Designing a minibinder against a DUF1428 family protein

How does a small protein hold on to a surface where oily and charged groups lie side by side? Our target, a DUF1428 family protein from Bacillaceae, offers a helical site with methionines, tyrosines and a leucine among lysines and acidic residues. Covering nonpolar groups generally pays, while stripping water from a charge has a cost, and a binder must balance the two.

Here is the target: MYTVLCFFRVKKKNVEQFVKMTRKSGDILESHGTISHHVYFSNMLTGRQGSMGVLNLMEVDEDEELLMAQSVFNSEDHYYEVMKSVKSNDMIHYLDEYLKDLVEMTRVVTSSFTTKHPQ

And here is the starting binder, of 91 residues: DDSNKEYRLVKAFPLPQAYDPGVEDPSKGYILEVEDKKTGEYKYYRLVIGKNGDYKLKEVSEEEYNDFLEFADEDEADEDDVKEYVNLELN

A model of the two together, with the target as the first chain:
């Protein structure tokens, strides 16, 4: 299993449009082979039982919400196959440009994780 | 006289965002269905119109057209708003 997590700081006024846009991107990814795609709203951002909360790592302004998108693939190779499949998709390109109107790209946090230990 | 034209605009839907790198100051966007009257085949396009009168008409797949339709919030556009661009580029 291979998963991609993206964290977005979205102005509260833009959240509805951001979610619509991101869910449409997810639907296209799933139609091209992505196992699952979900958009998550923040719930508990402070630490628990002596742990650090995410707000110590990411500054979220009072007029913003922190959202997360997760995409799941069978493997890293499967991820690259899906990305290649959507590379020339005009709707994906359109949504990527639209995203720049809704978020500051330098404040987007991206990550990937795998159940297979890389060598 | 539209009877002499090979390509006919069938449907047009406005898009909530008008973006294309070939259009400097985009203001209006549409997703289009166009008939090739010679073959009876349908083709699909995304149209972006700029404030300065420049425009871009880009062919898209039927799958992409359907994706844009699901995303669009608007009712069908007036054909008169987009028909001239189809004629300029395709006819």
């Amino acid at each position: 299993m291979y998963t991609v997590l993206c964290f977005f700081r979205v102005k509260k006024k833009n959240v509805e449009q951001f979610v619509k846009m991101t869910r449409k991107s997810g639907d296209i990814l799933e139609s091209h082979g992505t196992i699952s795609h979900h958009v998550y709203f923040s719930n508990m951002l402070t630490g628990r039982q002596g742990s650090m909360g995410v707000l110590n790592l990411m500054e979220v302004d009072e007029d913003e919400e922190l959202l997360m998108a997760q995409s799941v693939f069978n493997s890293e190779d499967h991820y690259y196959e899906v990305m290649k499949s959507v590379k020339s998709n005009d709707m994906i390109h359109y949504l990527d440009e639209y995203l720049k109107d809704l978020v500051e790209m330098t404040r987007v946090v991206t990550s990937s994780f795998t159940t297979k230990h890389p060598q | 006289d539209d009877s002499n034209k090979e390509y006919r605009l069938v449907k047009a839907f406005p898009l909530p965002q008008a973006y294309d790198p070939g259009v400097e100051d985009p203001s209006k966007g549409y997703i289009l269905e166009v008939e090739d009257k010679k073959t009876g085949e349908y083709k699909y396009y995304r149209l972006v119109i700029g404030k300065n009168g420049d425009y871009k008409l880009k062919e898209v797949s039927e799958e992409e057209y359907n994706d844009f339709l699901e995303f669009a919030d608007e009712d069908e556009a007036d054909e008169d708003d987009v028909k001239e661009y189809v004629n300029l580029e395709l006819n």

All binding effects here are estimated from computed structures, and none has been tested by experiment. Each trial mutates the running best, and its mutations are carried forward only if the variant ranks higher.

We begin with Q17K/E64K. The binder's loop residue Q17 rests against target Y94 and Y98 and hydrogen-bonds to D101, while binder E64, in the first helix, only grazes target D90 and M91. The ranking is essentially unchanged, so we keep the starting design. The new K17 forms a salt bridge with target D101, perhaps an even trade for the hydrogen bond.

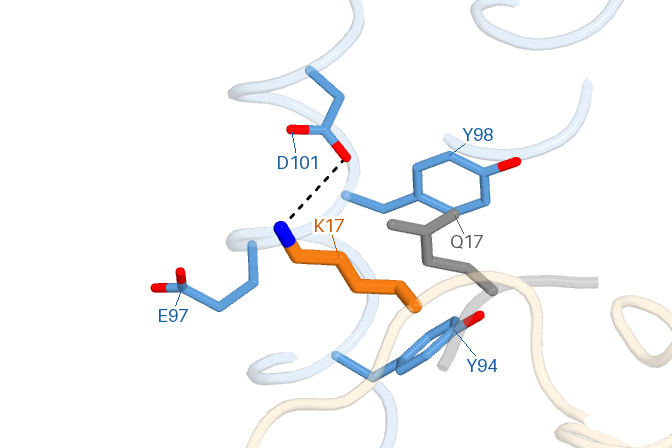
Binder Q17K, with the old side chain gray, the new one orange, and target Y94, E97, Y98 and D101 blue. In every panel, a dashed line is a polar contact in that particular model; a bond that most other predictions lack is treated as absent in the text.

Next comes P16E, at a loop proline that has only glancing contact with target Y94 and Y98. Predicted affinity is higher, and this becomes the running best. The glutamate hydrogen-bonds to the target's Q17 and Y98 and forms a salt bridge with its K20. It likely helps by engaging polar partners that the proline ring cannot.

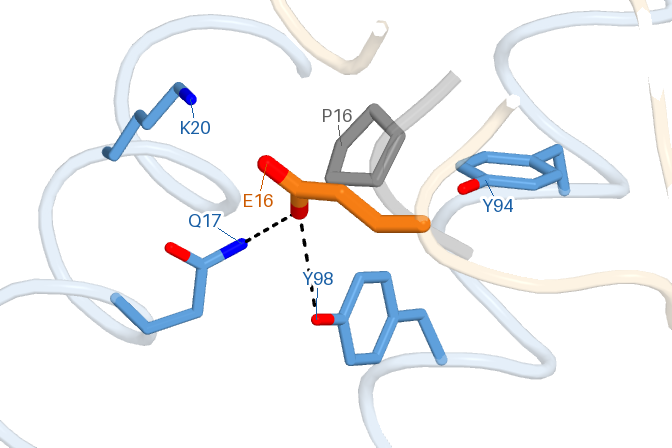
Binder P16E beside target Q17, K20, Y94 and Y98.

Trial 3 is Q17I/D67L. Binder Q17 lies against the two target tyrosines, and D67, in the binder's first helix, touches target M91 and pairs with K24. The calculation strongly disfavors the variant and cannot place it reliably on the target. Losing the salt bridge may matter, but either mutation could be responsible.

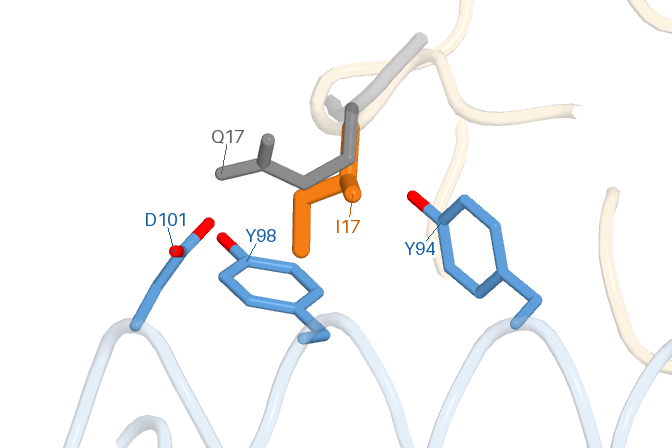
Binder Q17I, laid onto the earlier pose, with target Y94, Y98 and D101.

Now consider R46Y, on the binder's third strand, where the arginine forms a salt bridge with target D90. The variant is predicted to bind more tightly, and we carry it forward. The tyrosine gives up that bridge and settles against target Y94, suggesting that aromatic packing is worth more here than the ion pair.

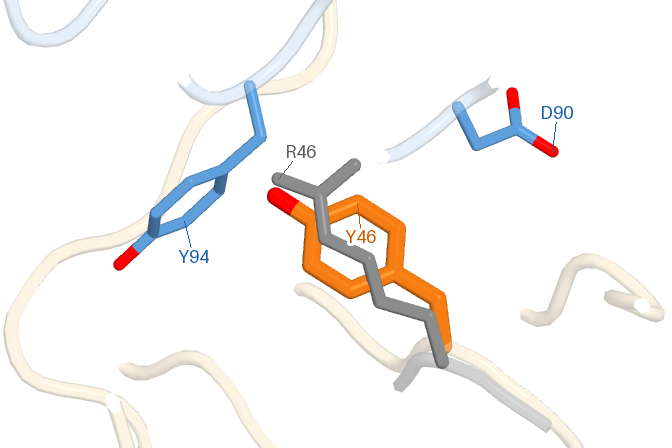
Binder R46Y with target D90 and Y94.

E16P puts the proline back, replacing the glutamate that reaches target Q17, K20 and Y98. This ranks far lower. Proline retains only packing against target Y98, which supports the idea that the glutamate's polar contacts are what make it valuable.

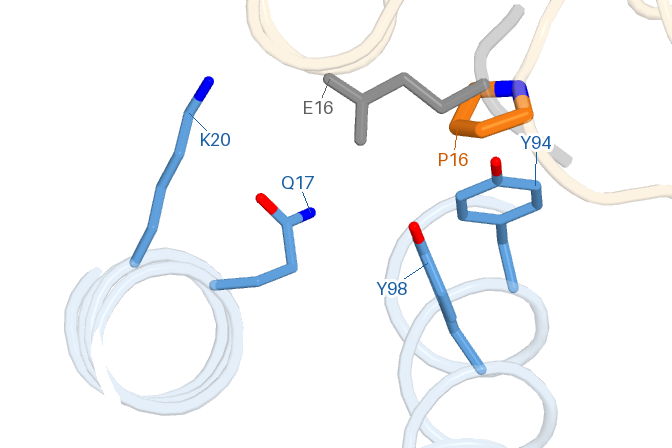
Binder E16P near target Q17, K20, Y94 and Y98.

Trial 6 is Q17D/F71Y. Binder Q17 touches target Y94 and Y98, while F71, on the binder's first helix, nestles among target K20, M21, K24, M91 and L95. Predicted affinity is much lower, and no dependable bound arrangement emerges. A hydroxyl may be unwelcome among those nonpolar groups, or the new aspartate may repel the target's nearby acids.

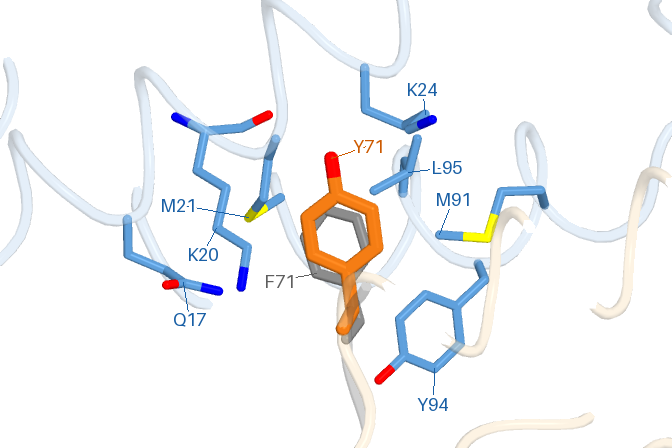
Binder F71Y, laid onto the earlier pose, among target K20, M21, K24, M91 and L95.

E64D/F71Y pairs the same ring change with a shortening of binder E64, which touches target N89 and hydrogen-bonds to the backbone of D90. The pair is strongly disfavored by the calculation, with the binding geometry unresolved. Suspicion falls on the shared F71Y, although neither trial isolates it.

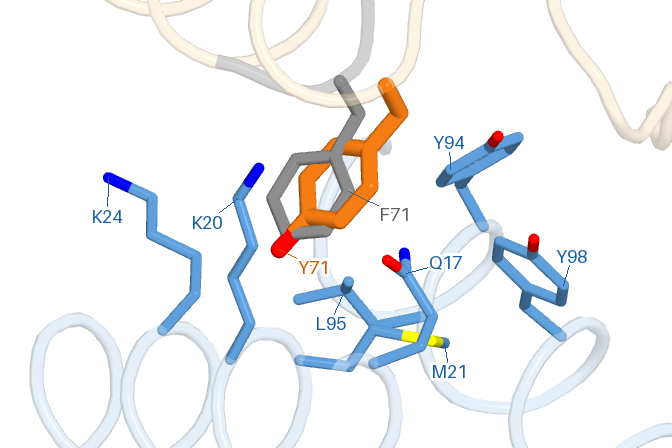
Binder F71Y with target K20, M21, K24, Y94, L95 and Y98.

F68L/F71M replaces two rings on that helix. Binder F68 covers target D90, M91 and Y94, next to where F71 meets the methionines. The variant is predicted to bind far more weakly, and its position on the target is uncertain. Both replacements are hydrophobic, so I infer that ring size or shape matters at one position at least.

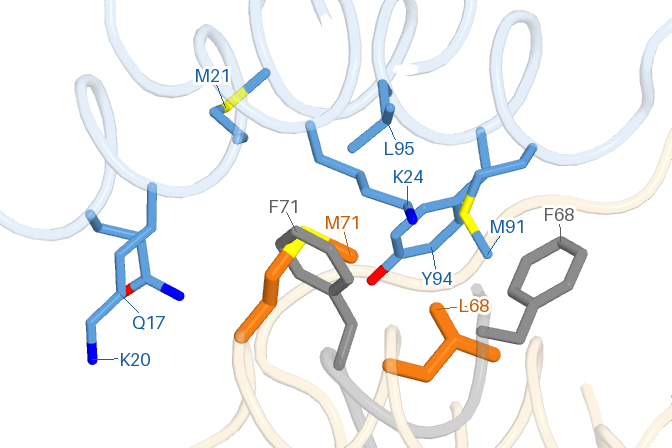
Binder F68L/F71M with target K20, M21, K24, M91, Y94 and L95.

In P21E/I31V, the binder's loop proline just brushes target H93, and the isoleucine, on its second strand, has no lasting contact with the target. This ranks lower. The new glutamate only skims target K13, and the contacts do not explain the result.

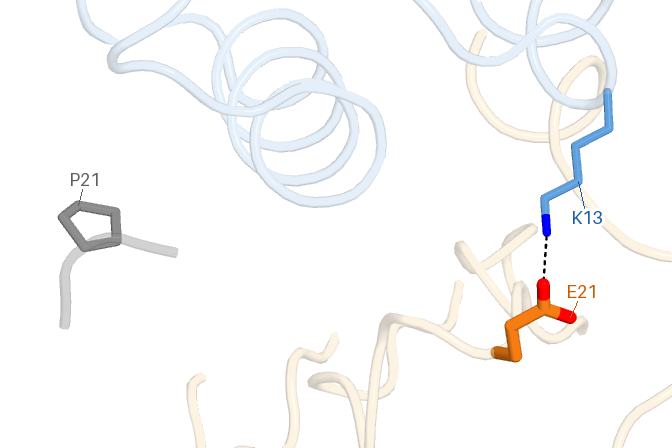
Binder P21E near target K13, with the old binder laid onto the new pose.

Trial 10, D67A/E70D, changes two acids on the binder's first helix, both paired with target K24. It is predicted to impair binding. Binder D70 keeps its salt bridge, but A67 touches only target M91. Leaving the lysine with one acidic partner is a plausible cost, though shortening the other may contribute.

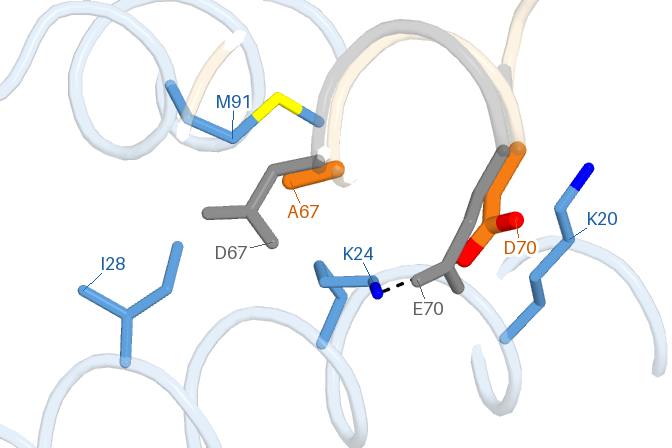
Binder D67A/E70D with target K20, K24, I28 and M91.

F71E puts an acid in place of the ring that contacts target K20, M21, K24, M91 and L95. Predicted affinity is far lower, and the model finds no trustworthy placement. Despite the neighboring lysines, this spot probably behaves as a nonpolar hollow, lined partly by their hydrocarbon stems.

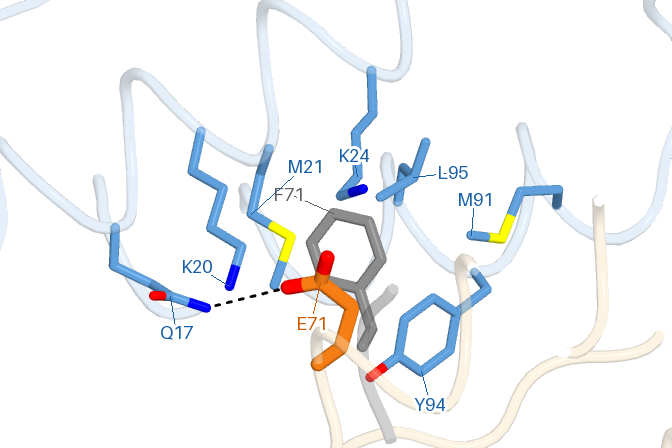
Binder F71E among target K20, M21, K24, M91 and L95.

With Y19F/E64D we return to the loop. Binder Y19 lies against target Y94, E97, Y98 and D101, hydrogen-bonding to the last, and binder E64 reaches the backbone of target D90. The calculation disfavors this pair. Most of the ring's packing survives, but both hydrogen bonds disappear, and the new aspartate remains close to the like charge of target D90. Either loss could account for the drop.

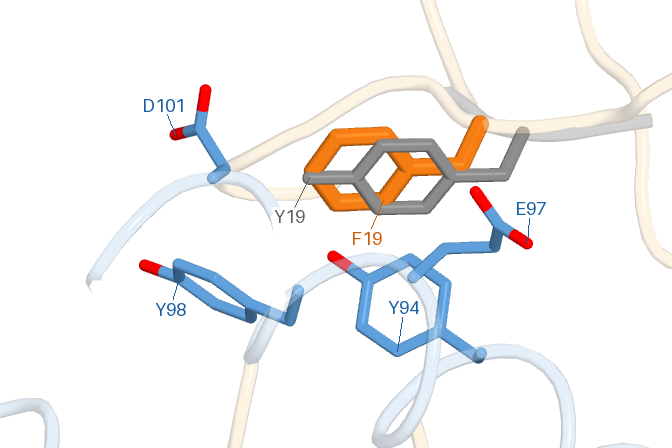
Binder Y19F beside target Y94, E97, Y98 and D101.

L15H/D67P alters a loop leucine that lightly touches target Y94, along with the aspartate paired with target K24. It ranks much lower, with no clear bound geometry. Proline removes the charge and may distort the helix, but we cannot separate its effect from the histidine's.

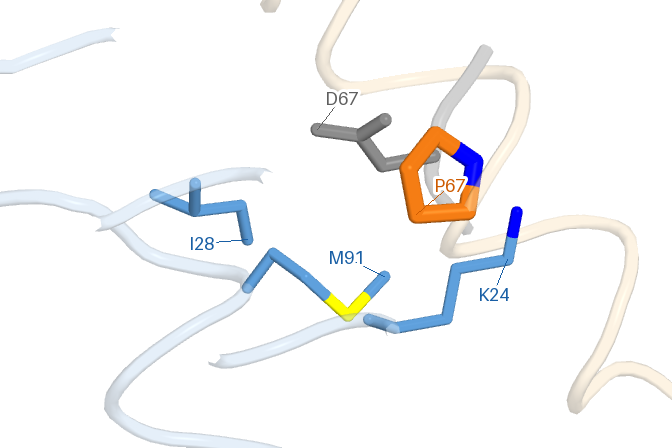
Binder D67P with target K24, I28 and M91.

Trial 14 is Q17Y/E59Q. Binder Q17 still rests on target Y94 and Y98, and E59, on the binder's fourth strand, hardly reaches target D90. The variant is favored by the calculation and becomes the running best. Binder Y17 keeps the backbone hydrogen bond to target Y94 and extends its packing to E97 and D101, while binder Y19 gives up some packing and its hydrogen bond. The broad ring may cover this helix better, though removing an acid near target D90 could also help.

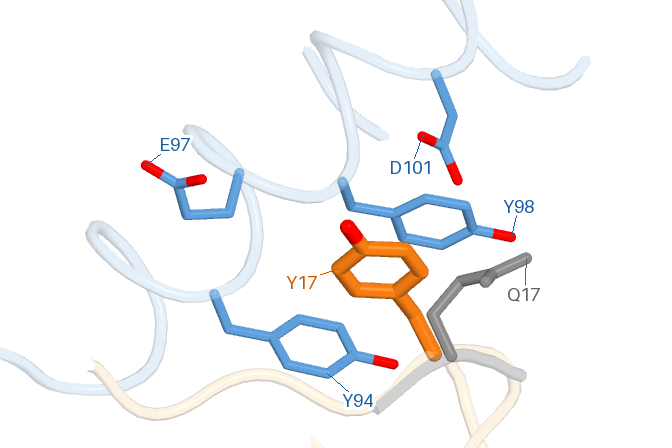
Binder Q17Y with target Y94, E97, Y98 and D101.

E64A/E89A removes two binder acids. E64 hydrogen-bonds to the backbone of target D90 but sits near its negative charge, and E89, in the binder's second helix, makes no consistent contact. The change is predicted to improve binding, and we keep both mutations. Neither alanine engages the target steadily. Relief of repulsion may outweigh the lost hydrogen bond, but the credit belongs to the pair.

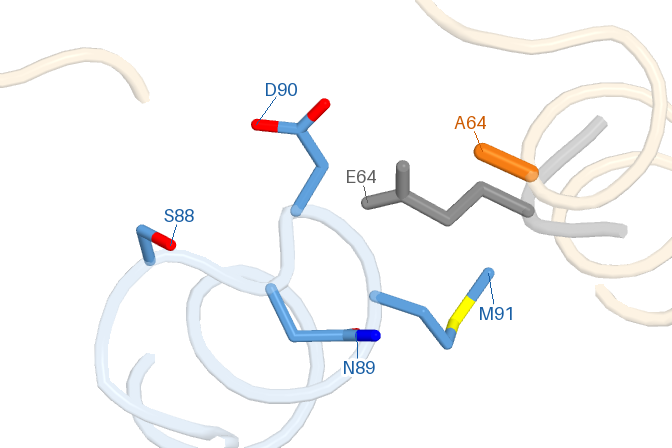
Binder E64A near target S88, N89, D90 and M91.

L15F enlarges the loop leucine at the edge of target Y94. This variant is predicted to bind much more weakly and cannot be positioned with confidence. The ring may crowd the loop, though the leucine's sparse contacts offer no explanation.

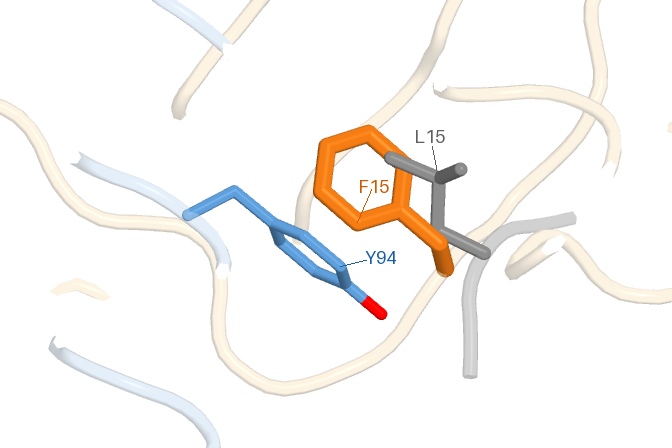
Binder L15F beside target Y94.

D67G/E70D revisits the two binder acids that pair with target K24. Predicted affinity is lower. Binder D70 again holds its bridge, while the glycine scarcely meets target K24 or M91. As with alanine, the missing aspartate is a likely cause, and glycine may also loosen the helix.

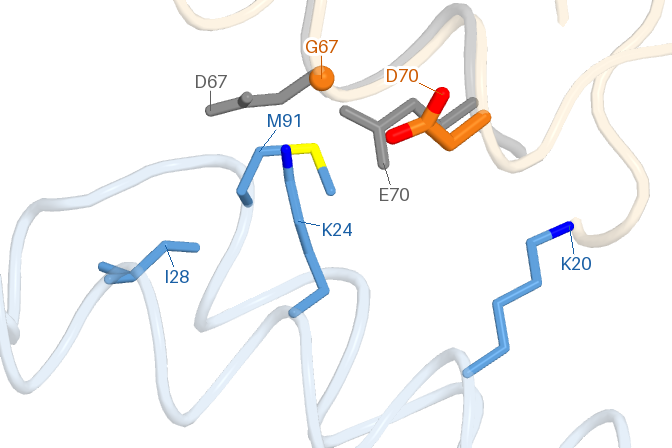
Binder D67G/E70D with target K20, K24, I28 and M91.

D67Y changes only that aspartate, which touches target M91 and pairs with K24. It ranks far lower. The tyrosine lies against target K24, I28 and M91 but makes no salt bridge. Added packing apparently cannot replace the charge, consistent with every variant that removes it.

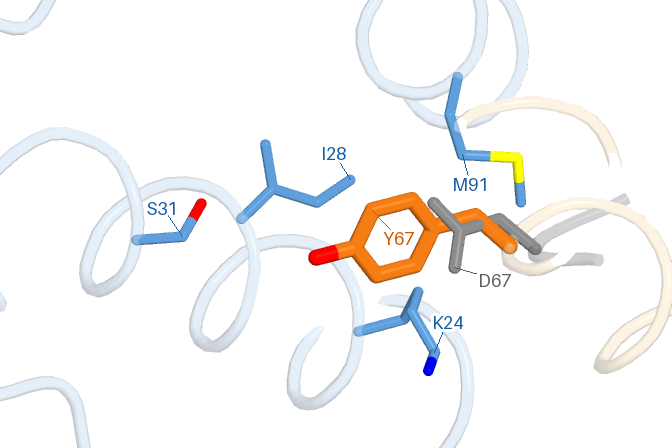
Binder D67Y with target K24, I28, S31 and M91.

The best design overall carries P16E/Q17Y/R46Y/E59Q/E64A/E89A. It ranks far higher than the start, and its interface is predicted with confidence.

Here is its sequence: DDSNKEYRLVKAFPLEYAYDPGVEDPSKGYILEVEDKKTGEYKYYYLVIGKNGDYKLKQVSEEAYNDFLEFADEDEADEDDVKEYVNLALN

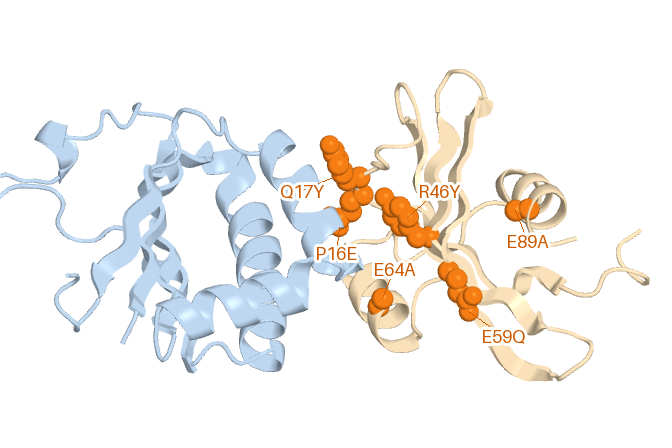
The final complex, with the target pale blue, the binder pale orange, and side chains that differ from the start as orange spheres.

So what does this target want? The predictions favor an aromatic center, with binder F68 and F71 over the nonpolar patch around target M91, and binder Y46 against target Y94. Binder Y17 extends that cover along the target helix, and Y19 touches target E97, although their support comes from paired mutations. Around this center, the predictions favor charges with partners: binder E16 for target K20, binder D67 and E70 for target K24, and the unvaried binder K58 for target D90.

The calculations also suggest what to avoid: a charged or polar group at binder position 71, trading both phenylalanines for aliphatic side chains, a ring at position 15, or losing the acid at 16 or 67. Near target D90, they lean toward neutral residues at binder positions 59 and 64, so the value of an acid seems to depend on which part of the target it faces.